# Nanobody loops at the surface of a Cro/CI family transcriptional regulator

Target sequence, possibly a single domain of the regulator: MKKSAIIEKLISEFGSQTKLAKAIGVEQGTVTGWLYQKHGVKELNALKIEKITNGKFRAVDLCPRLAELDK

Starting nanobody (VHH): QVQLQESGGGLVQAGGSLRLSCAASGRTSDVNAMGWFRQAPGKEREFVAAIILILGTTYDADSVKGRFAISRDNAKNTVYLQMNSLKPEDTAVYYCAANRTVLDIESTGNVDYWGQGTQVTVSS

Computed backbone of the complex, before any changes:
Amino acid sequence: MKKSAIIEKLISEFGSQTKLAKAIGVEQGTVTGWLYQKHGVKELNALKIEKITNGKFRAVDLCPRLAELDK
Amino acid sequence: QVQLQESGGGLVQAGGSLRLSCAASGRTSDVNAMGWFRQAPGKEREFVAAIILILGTTYDADSVKGRFAISRDNAKNTVYLQMNSLKPEDTAVYYCAANRTVLDIESTGNVDYWGQGTQVTVSS
């Protein structure tokens, strides 16, 4: 299975898939789906992650569609 | 640029309750977590509880689990620590903490702003 490098780093910074899921209020299975690229990170979750990590992870890197809002 | 003002400390008998408050002011838009640490005489400052402000996710230390509850008033940037079933070993100075990042929320290393502390004394 091909893992997402950015999600792998995100999980590492929170300590585990379970800890990341708890912190942002999603199911652990949602985080697993991000890791193995079965699901994209939706805009709201990408923005939450950027905010609560104080920009260490940028929303546009997690959800590239957000770049469409840049002018 | 963030100021934290604690209140609610005092002297209480074992088995009693206290509610601590911490109000954040200043440039609070970058504050993403708030919480409480405590320091007893001769001991290191230790984690008590924290909350992720926009999500409401809470964390508490095993030593206070089931007895203490952290909550927030999002509109005022205020957090509360409800302390029930207090024991003499809960005697400490309680410090409000505010973090820009939620990473390592139980560690003093990521605390960006500290309050001045409020004394809680639990008599037997």
């Amino acid at each position: 299975m091909k893992k997402s490098a950015i999600i792998e780093k995100l999980i590492s910074e929170f300590g585990s898939q379970t800890k990341l899921a708890k912190a942002i209020g999603v199911e652990q299975g949602t985080v697993t789906g991000w890791l193995y690229q079965k699901h994209g990170v939706k805009e709201l979750n990408a923005l939450k992650i950027e905010k609560i990590t104080n920009g260490k992870f940028r929303a546009v890197d997690l959800c590239p569609r957000l770049a469409e809002l840049d002018k | 640029q963030v100021q934290l003002q604690e209140s609610g400390g005092g002297l209480v008998q074992a088995g009693g309750s206290l509610r601590l408050s911490c109000a954040a002011s200043g440039r609070t838009s970058d504050v993403n977590a708030m919480g409480w640490f405590r320091q007893a005489p001769g001991k290191e400052r230790e984690f008590v509880a924290a909350i992720i402000l926009i999500l409401g996710t809470t964390y508490d230390a095993d030593s206070v689990k089931g007895r203490f509850a952290i909550s927030r008033d999002n509109a005022k940037n205020t957090v509360y620590l409800q302390m029930n079933s207090l024991k003499p070993e809960d005697t400490a100075v309680y410090y409000c903490a505010a973090n820009r990042t939620v990473l390592d929320i139980e560690s003093t290393g990521n605390v960006d702003y500290w309050g001045q502390g409020t004394q809680v004394t639990v008599s037997s």

The site on the target comprised the helical residues Glu13, Phe14, Lys22, Ala23, Ile24, Lys48, Lys51, Ile52 and Thr53, and the loop residues Gly25, Asn54 and Lys56. Numbering is sequential along each chain, and residues below belong to the nanobody unless assigned to the target. All structures and changes in binding were computed, not measured. Each design was built on, and compared with, the current lead, initially the starting nanobody.

## CDR3 against target Glu13 and Phe14

The design combining Tyr59Glu and Leu103Gly was predicted to bind much more weakly. Tyr59 in CDR2 had rested on target Lys22, and Leu103 in CDR3 on target Glu13, Phe14 and Thr53. Both swaps removed nonpolar surface, a plausible cost, but the new complex could not be modelled reliably.

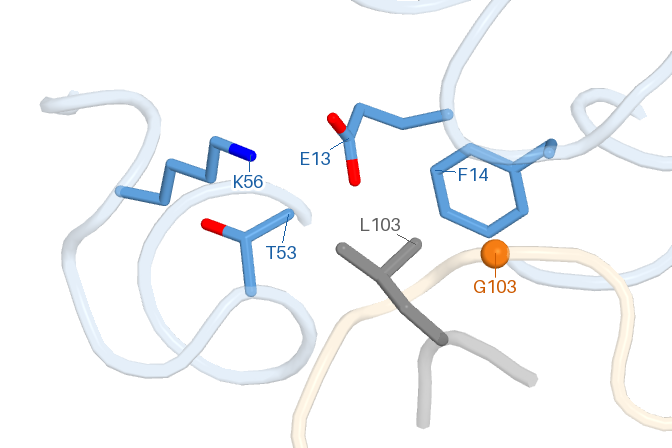
Leu103Gly is shown with the old side chain in gray, the new residue in orange, and target Glu13, Phe14, Thr53 and Lys56 in blue. In every panel, a dashed line is a polar contact in that particular model; the text goes by what most predictions agree on, which may be fewer bonds.

Asn32Asp with Leu103Ser also gave far worse predicted binding. Asn32 in CDR1 had touched target Lys51 and Ile52 and hydrogen-bonded to that lysine, including its backbone. Aspartate lacks the amide's hydrogen-bond donor, and serine lacks leucine's hydrophobic bulk. Either might have mattered, though no dependable binding geometry emerged.

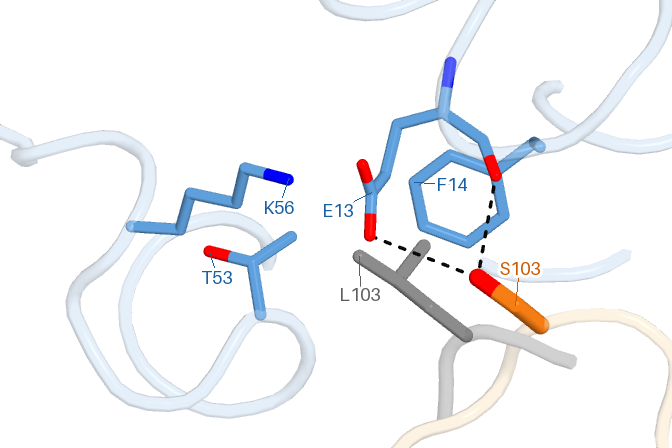
Leu103Ser is shown beside target Glu13, Phe14, Thr53 and Lys56.

## The loops around target Lys22 and Lys51

Ser29Arg and Ile52Leu left predicted binding about the same, and neither was kept. In CDR1, Ser29 had only grazed target Lys51, whereas the Arg29 backbone hydrogen-bonded to it. Leu52 in CDR2 stayed on target Ala23. Leu103 reached target Lys56, but Leu55 left target Lys48 and Tyr59 left target Lys22, perhaps cancelling the gains.

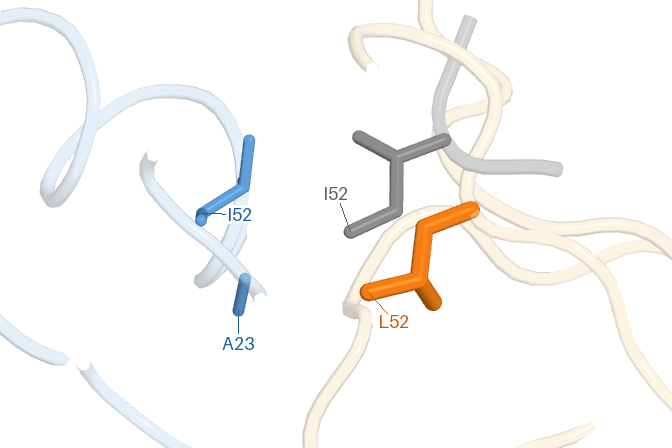
Ile52Leu is shown with target Ala23 and Ile52.

With Thr57Leu and Arg100Leu, the nanobody was predicted to bind far worse. Thr57 in CDR2 had lain against target Lys22, and Arg100 in CDR3 against target Asn54. Leucine may have suited these polar neighbours poorly, but the design's placement was too uncertain to tell.

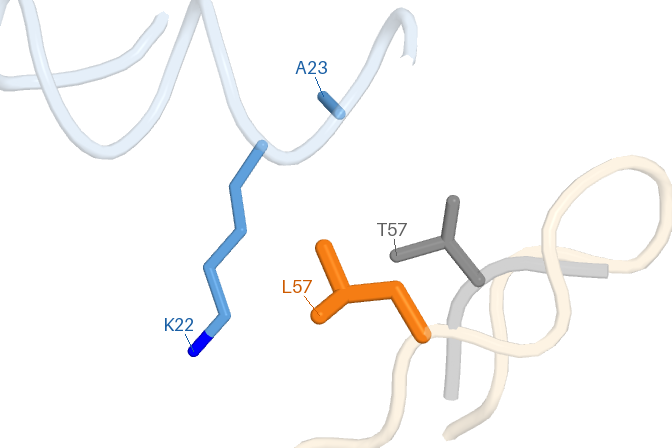
Thr57Leu is shown near target Lys22 and Ala23.

Leu55Gln with Thr58Asp made little difference to predicted binding, so the current lead stood. Leu55 had packed against target Lys48 and Ile52. Glutamine instead met target Ala23, Ile24 and Gly25 and hydrogen-bonded to target Lys48, possibly an even trade. Asp58 lost threonine's faint contact with target Lys22, which Tyr59 also left.

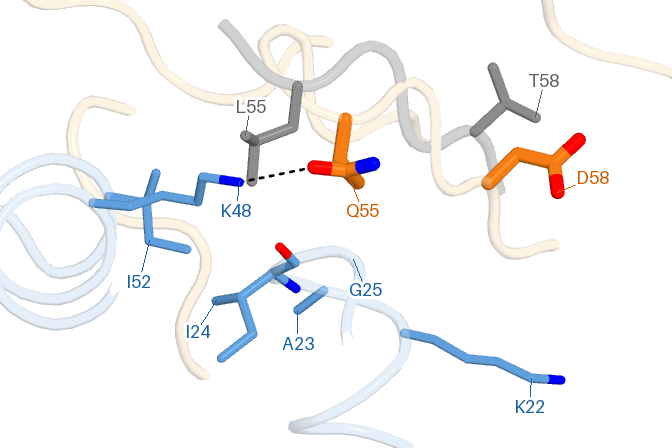
Leu55Gln and Thr58Asp are shown with target Lys22 to Gly25, Lys48 and Ile52.

The design carrying Ser29Gly and Thr58Glu was predicted to bind more tightly and became the current lead. Glancing contacts became hydrogen bonds, from the Gly29 backbone to target Lys51 and from the Glu58 backbone to target Lys22. Glycine's flexibility and glutamate's negative charge may have suited this lysine-rich surface, although their contributions were not separated.

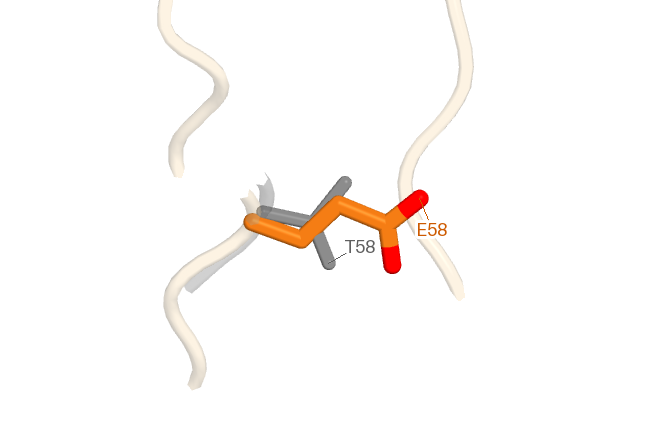
Thr58Glu is shown with no target residue near enough to draw.

## CDR2 across target Ala23, Ile24 and Lys48

Ile52Leu and Leu55Arg greatly weakened predicted binding. Leu52 retained target Ala23. In the current lead, Leu55 spanned target Ile24, Lys48 and Ile52, but arginine reached only target Ile24 and Gly25, perhaps repelled by the lysine. Ile54 lost target Ile52 and Glu58 lost its hydrogen bond, while the bond from Thr57 to the target backbone moved from Ala23 to Lys22.

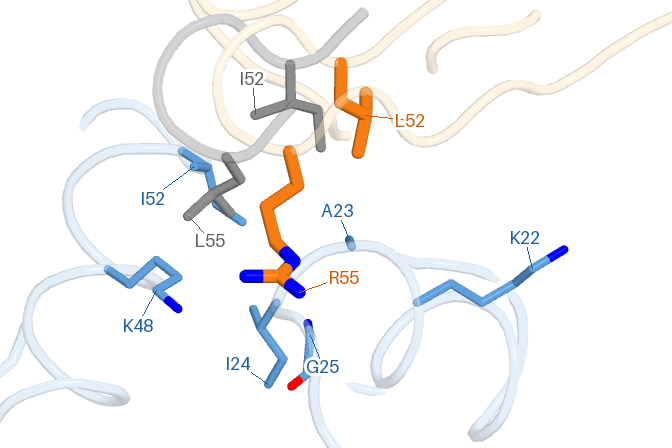
Leu55Arg and Ile52Leu are shown with target Lys22 to Gly25, Lys48 and Ile52.

Much weaker binding was also predicted for Thr57Asn with Tyr59Glu. Asn57 stayed against target Lys22 and bonded to its backbone instead of that of target Ala23. Glu59 gave up tyrosine's packing on target Lys22 and merely brushed target Lys19, suggesting that opposite charge was no substitute for the ring. Ile54 also shifted from target Lys51 and Ile52 to target Lys48.

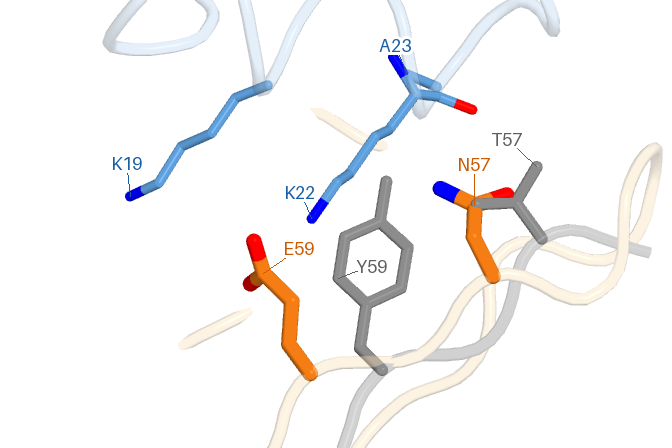
Thr57Asn and Tyr59Glu are shown beside target Lys19, Lys22 and Ala23.

Leu55Phe plus Thr101Ile gave a design predicted to bind far worse. Phe55 kept target Lys48 and Ile52 but lost target Ile24, while Ile101 in CDR3 met target Thr53 as threonine had. Ile54, Thr57 and Arg100 lost their respective contacts with target Ile52, Ala23 and Asn54, so the added bulk may have displaced both loops.

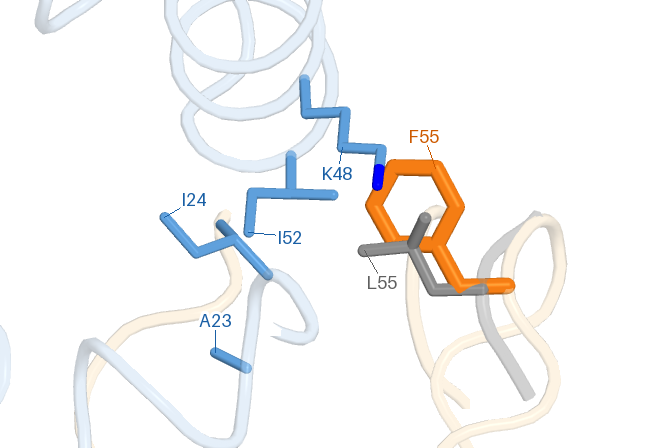
Leu55Phe is shown among target Ala23, Ile24, Lys48 and Ile52.

## The loops around target Ile52 and Asn54

Predicted binding fell sharply with Tyr59Arg and Val102Ala. Val102 had packed against target Phe14 and Ile52, sharing a main-chain hydrogen bond with the latter. Alanine would cover less of this hydrophobic patch, and arginine would bring positive charge to where Tyr59 had met target Lys22. No trustworthy structure was obtained to check either explanation.

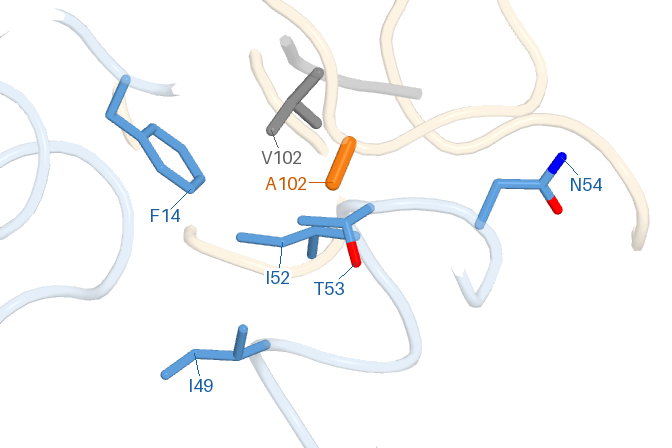
Val102Ala is overlaid on the earlier design's pose, with target Phe14, Ile49, Ile52, Thr53 and Asn54.

The Ile54Pro and Arg100Thr design was predicted to bind much more weakly. Ile54 had covered target Lys51 and Ile52, and Arg100 had touched target Asn54. Proline restricts the backbone and may have distorted CDR2, but the new contacts could not be assigned with confidence.

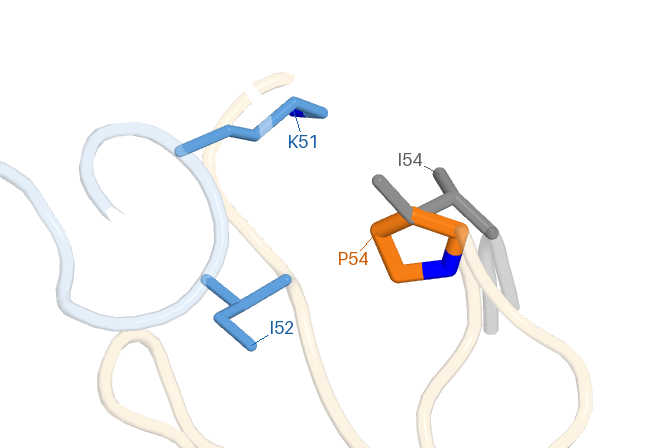
Ile54Pro is overlaid on the earlier design's pose, beside target Lys51 and Ile52.

At the same positions, Ile54Tyr with Arg100Leu was predicted to bind worse. Tyr54 held target Lys51 but lost target Ile52, Leu100 still met target Asn54, and Gly29 lost its hydrogen bond. A branched aliphatic side chain at 54 may have fitted the target's isoleucine better than a ring.

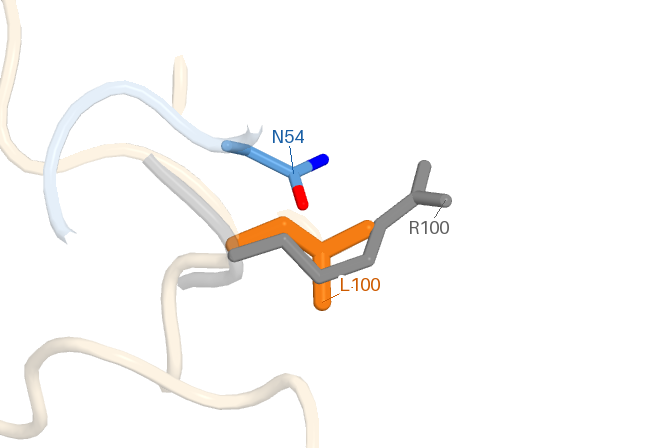
Arg100Leu is shown next to target Asn54.

Ile52Phe and Thr57Met led to far weaker predicted binding. Both positions kept their packing partners, target Ala23 and Lys22 respectively, but methionine could not replace threonine's hydrogen bond to the target Ala23 backbone. Leu55 lost target Lys48 and Ile52, and Glu58 its hydrogen bond, consistent with larger side chains crowding CDR2.

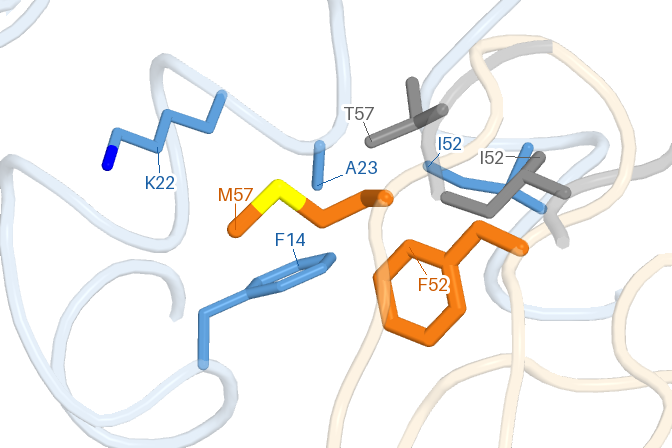
Thr57Met and Ile52Phe are shown with target Phe14, Lys22, Ala23 and Ile52.

With Glu58Val and Arg100Thr, binding was predicted to be far worse. Val58 preserved the backbone hydrogen bond to target Lys22, and Thr100 the contact with target Asn54. The contacts therefore did not explain the loss.

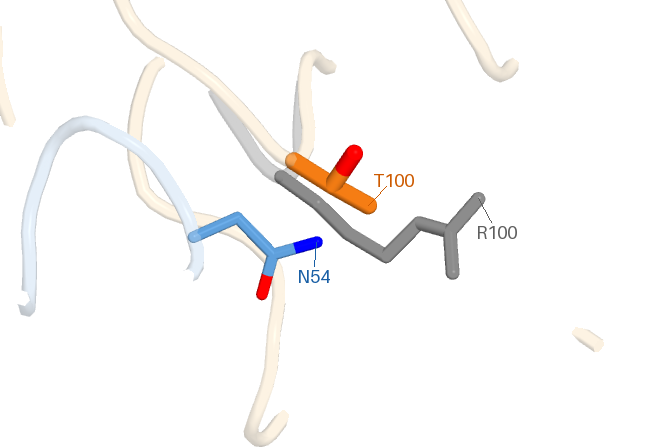
Arg100Thr is shown beside target Asn54.

## CDR2 and its neighbouring loops

Pairing Ile52Leu with Leu55Thr made predicted binding much weaker. Ile52 had rested on target Ala23, and Leu55 on target Ile24, Lys48 and Ile52. The shorter, more polar threonine may have covered that surface poorly, although no reliable arrangement of the complex was found.

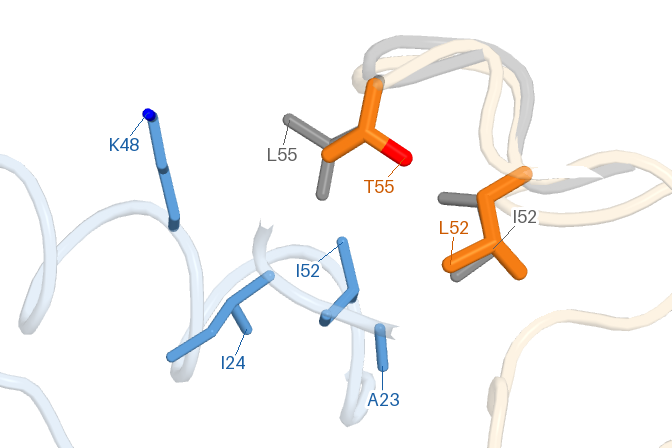
Leu55Thr and Ile52Leu are overlaid on the earlier design's pose, with target Ala23, Ile24, Lys48 and Ile52.

The reversion Gly29Ser, together with Asn99Leu in CDR3, was predicted to bind far more weakly. Position 29 exchanged its hydrogen bond to target Lys51 for a marginal contact, and Leu55 lost target Ile24. Neither residue at 99 made lasting contact with the target, though an effect on loop shape remained possible.

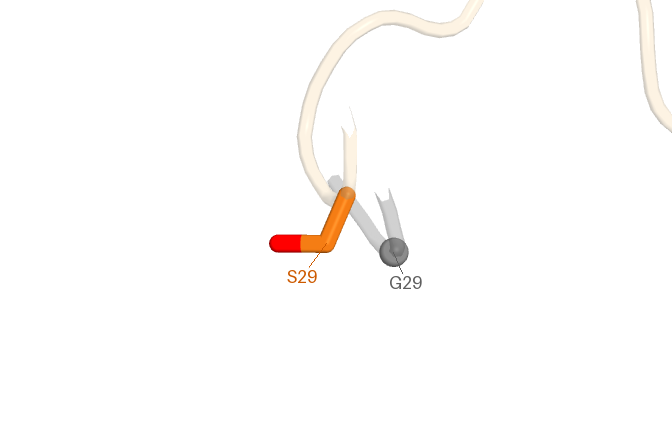
Gly29Ser is shown with no target residue close enough to appear.

Gly29Ser with Leu55Tyr was likewise predicted to bind much worse. This time Ser29 kept the bond to target Lys51, so that bond did not require glycine. Tyr55 gained target Ala23 and a hydrogen bond to target Lys48, but both it and Ile54 lost target Ile52, and Glu58 lost its bond. The ring may have shifted CDR2 off the hydrophobic patch.

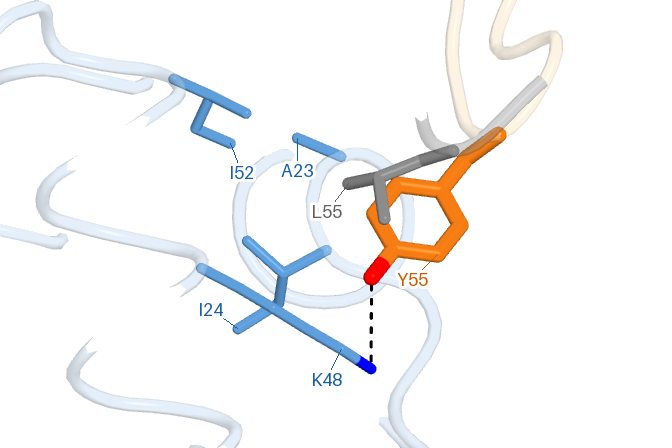
Leu55Tyr is shown among target Ala23, Ile24, Lys48 and Ile52.

Leu55Ile with Thr57Ser was predicted to bind better, and both swaps passed into the current lead. Ile55 kept target Ile24 and Lys48 while releasing target Ile52, which Ile54 still covered. Ser57 stayed against target Lys22 and bonded to its backbone instead of that of target Ala23. Asn57 had made the same switch in a much weaker design, so the gain may have reflected a subtler fit of these compact side chains.

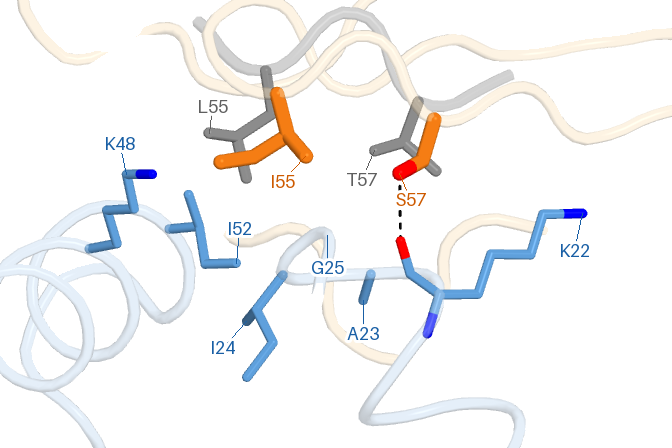
Leu55Ile and Thr57Ser are shown with target Lys22 to Gly25, Lys48 and Ile52.

The design with Tyr59Trp and Leu103Phe was predicted to bind much more weakly. Trp59 extended from target Lys22 to Lys19 and Ala23, Phe103 added target Lys56 and Phe57, and Ile55 reached target Ile52. However, Ser57 no longer packed against target Lys22, nor Arg100 against target Asn54. The larger rings may have gained surface at the expense of fit.

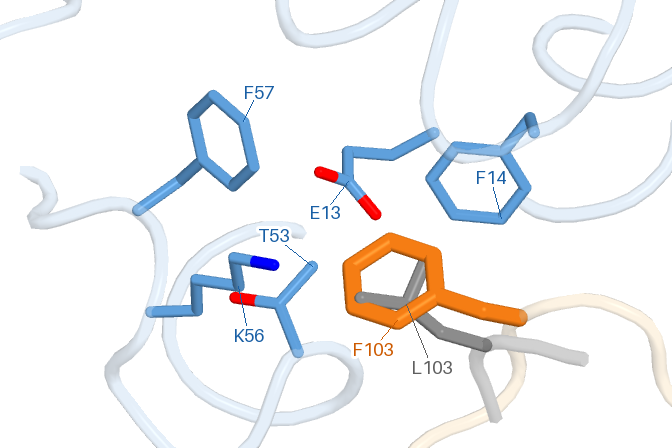
Leu103Phe is shown with target Glu13, Phe14, Thr53, Lys56 and Phe57.

## The interface as a whole

The best design carried Ser29Gly, Leu55Ile, Thr57Ser and Thr58Glu. It was predicted to bind far more tightly than the starting nanobody, with a confidently modelled interface.

Its sequence: QVQLQESGGGLVQAGGSLRLSCAASGRTGDVNAMGWFRQAPGKEREFVAAIILIIGSEYDADSVKGRFAISRDNAKNTVYLQMNSLKPEDTAVYYCAANRTVLDIESTGNVDYWGQGTQVTVSS

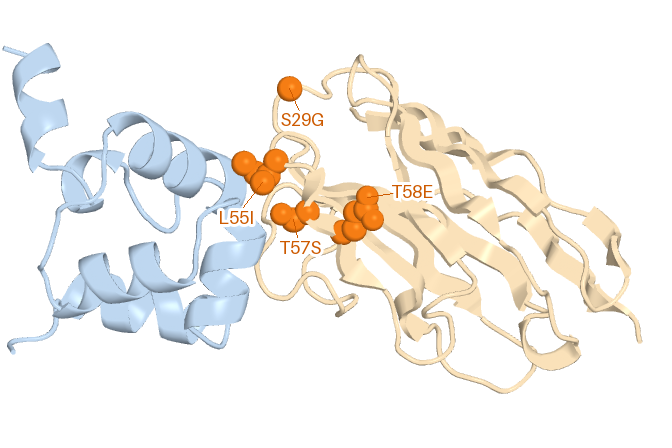
The final complex is shown with the target in pale blue, the nanobody in pale orange and the changed side chains as orange spheres.

Because swaps came in pairs, preferences at single positions remained inferences. The predictions favored an aliphatic centre: Ile52 on target Ala23, Ile54 on target Lys51 and Ile52, Ile55 on target Ile24 and Lys48, and Val102 and Leu103 around target Phe14. Around it, they favored flexible Gly29 and the Asn32 amide at target Lys51, with small polar Ser57, acidic Glu58 and aromatic Tyr59 at target Lys22. Arg100 and Thr101 were best left against target Asn54 and Thr53.

The predictions disfavored designs that shrank 102 or 103, enlarged 57, replaced Tyr59, put proline at 54 or arginine or threonine at 55, or introduced aromatic rings at 52, 54, 55 or 103. Overall, they favored compact hydrophobic packing bordered by backbone hydrogen bonds to the target's lysines.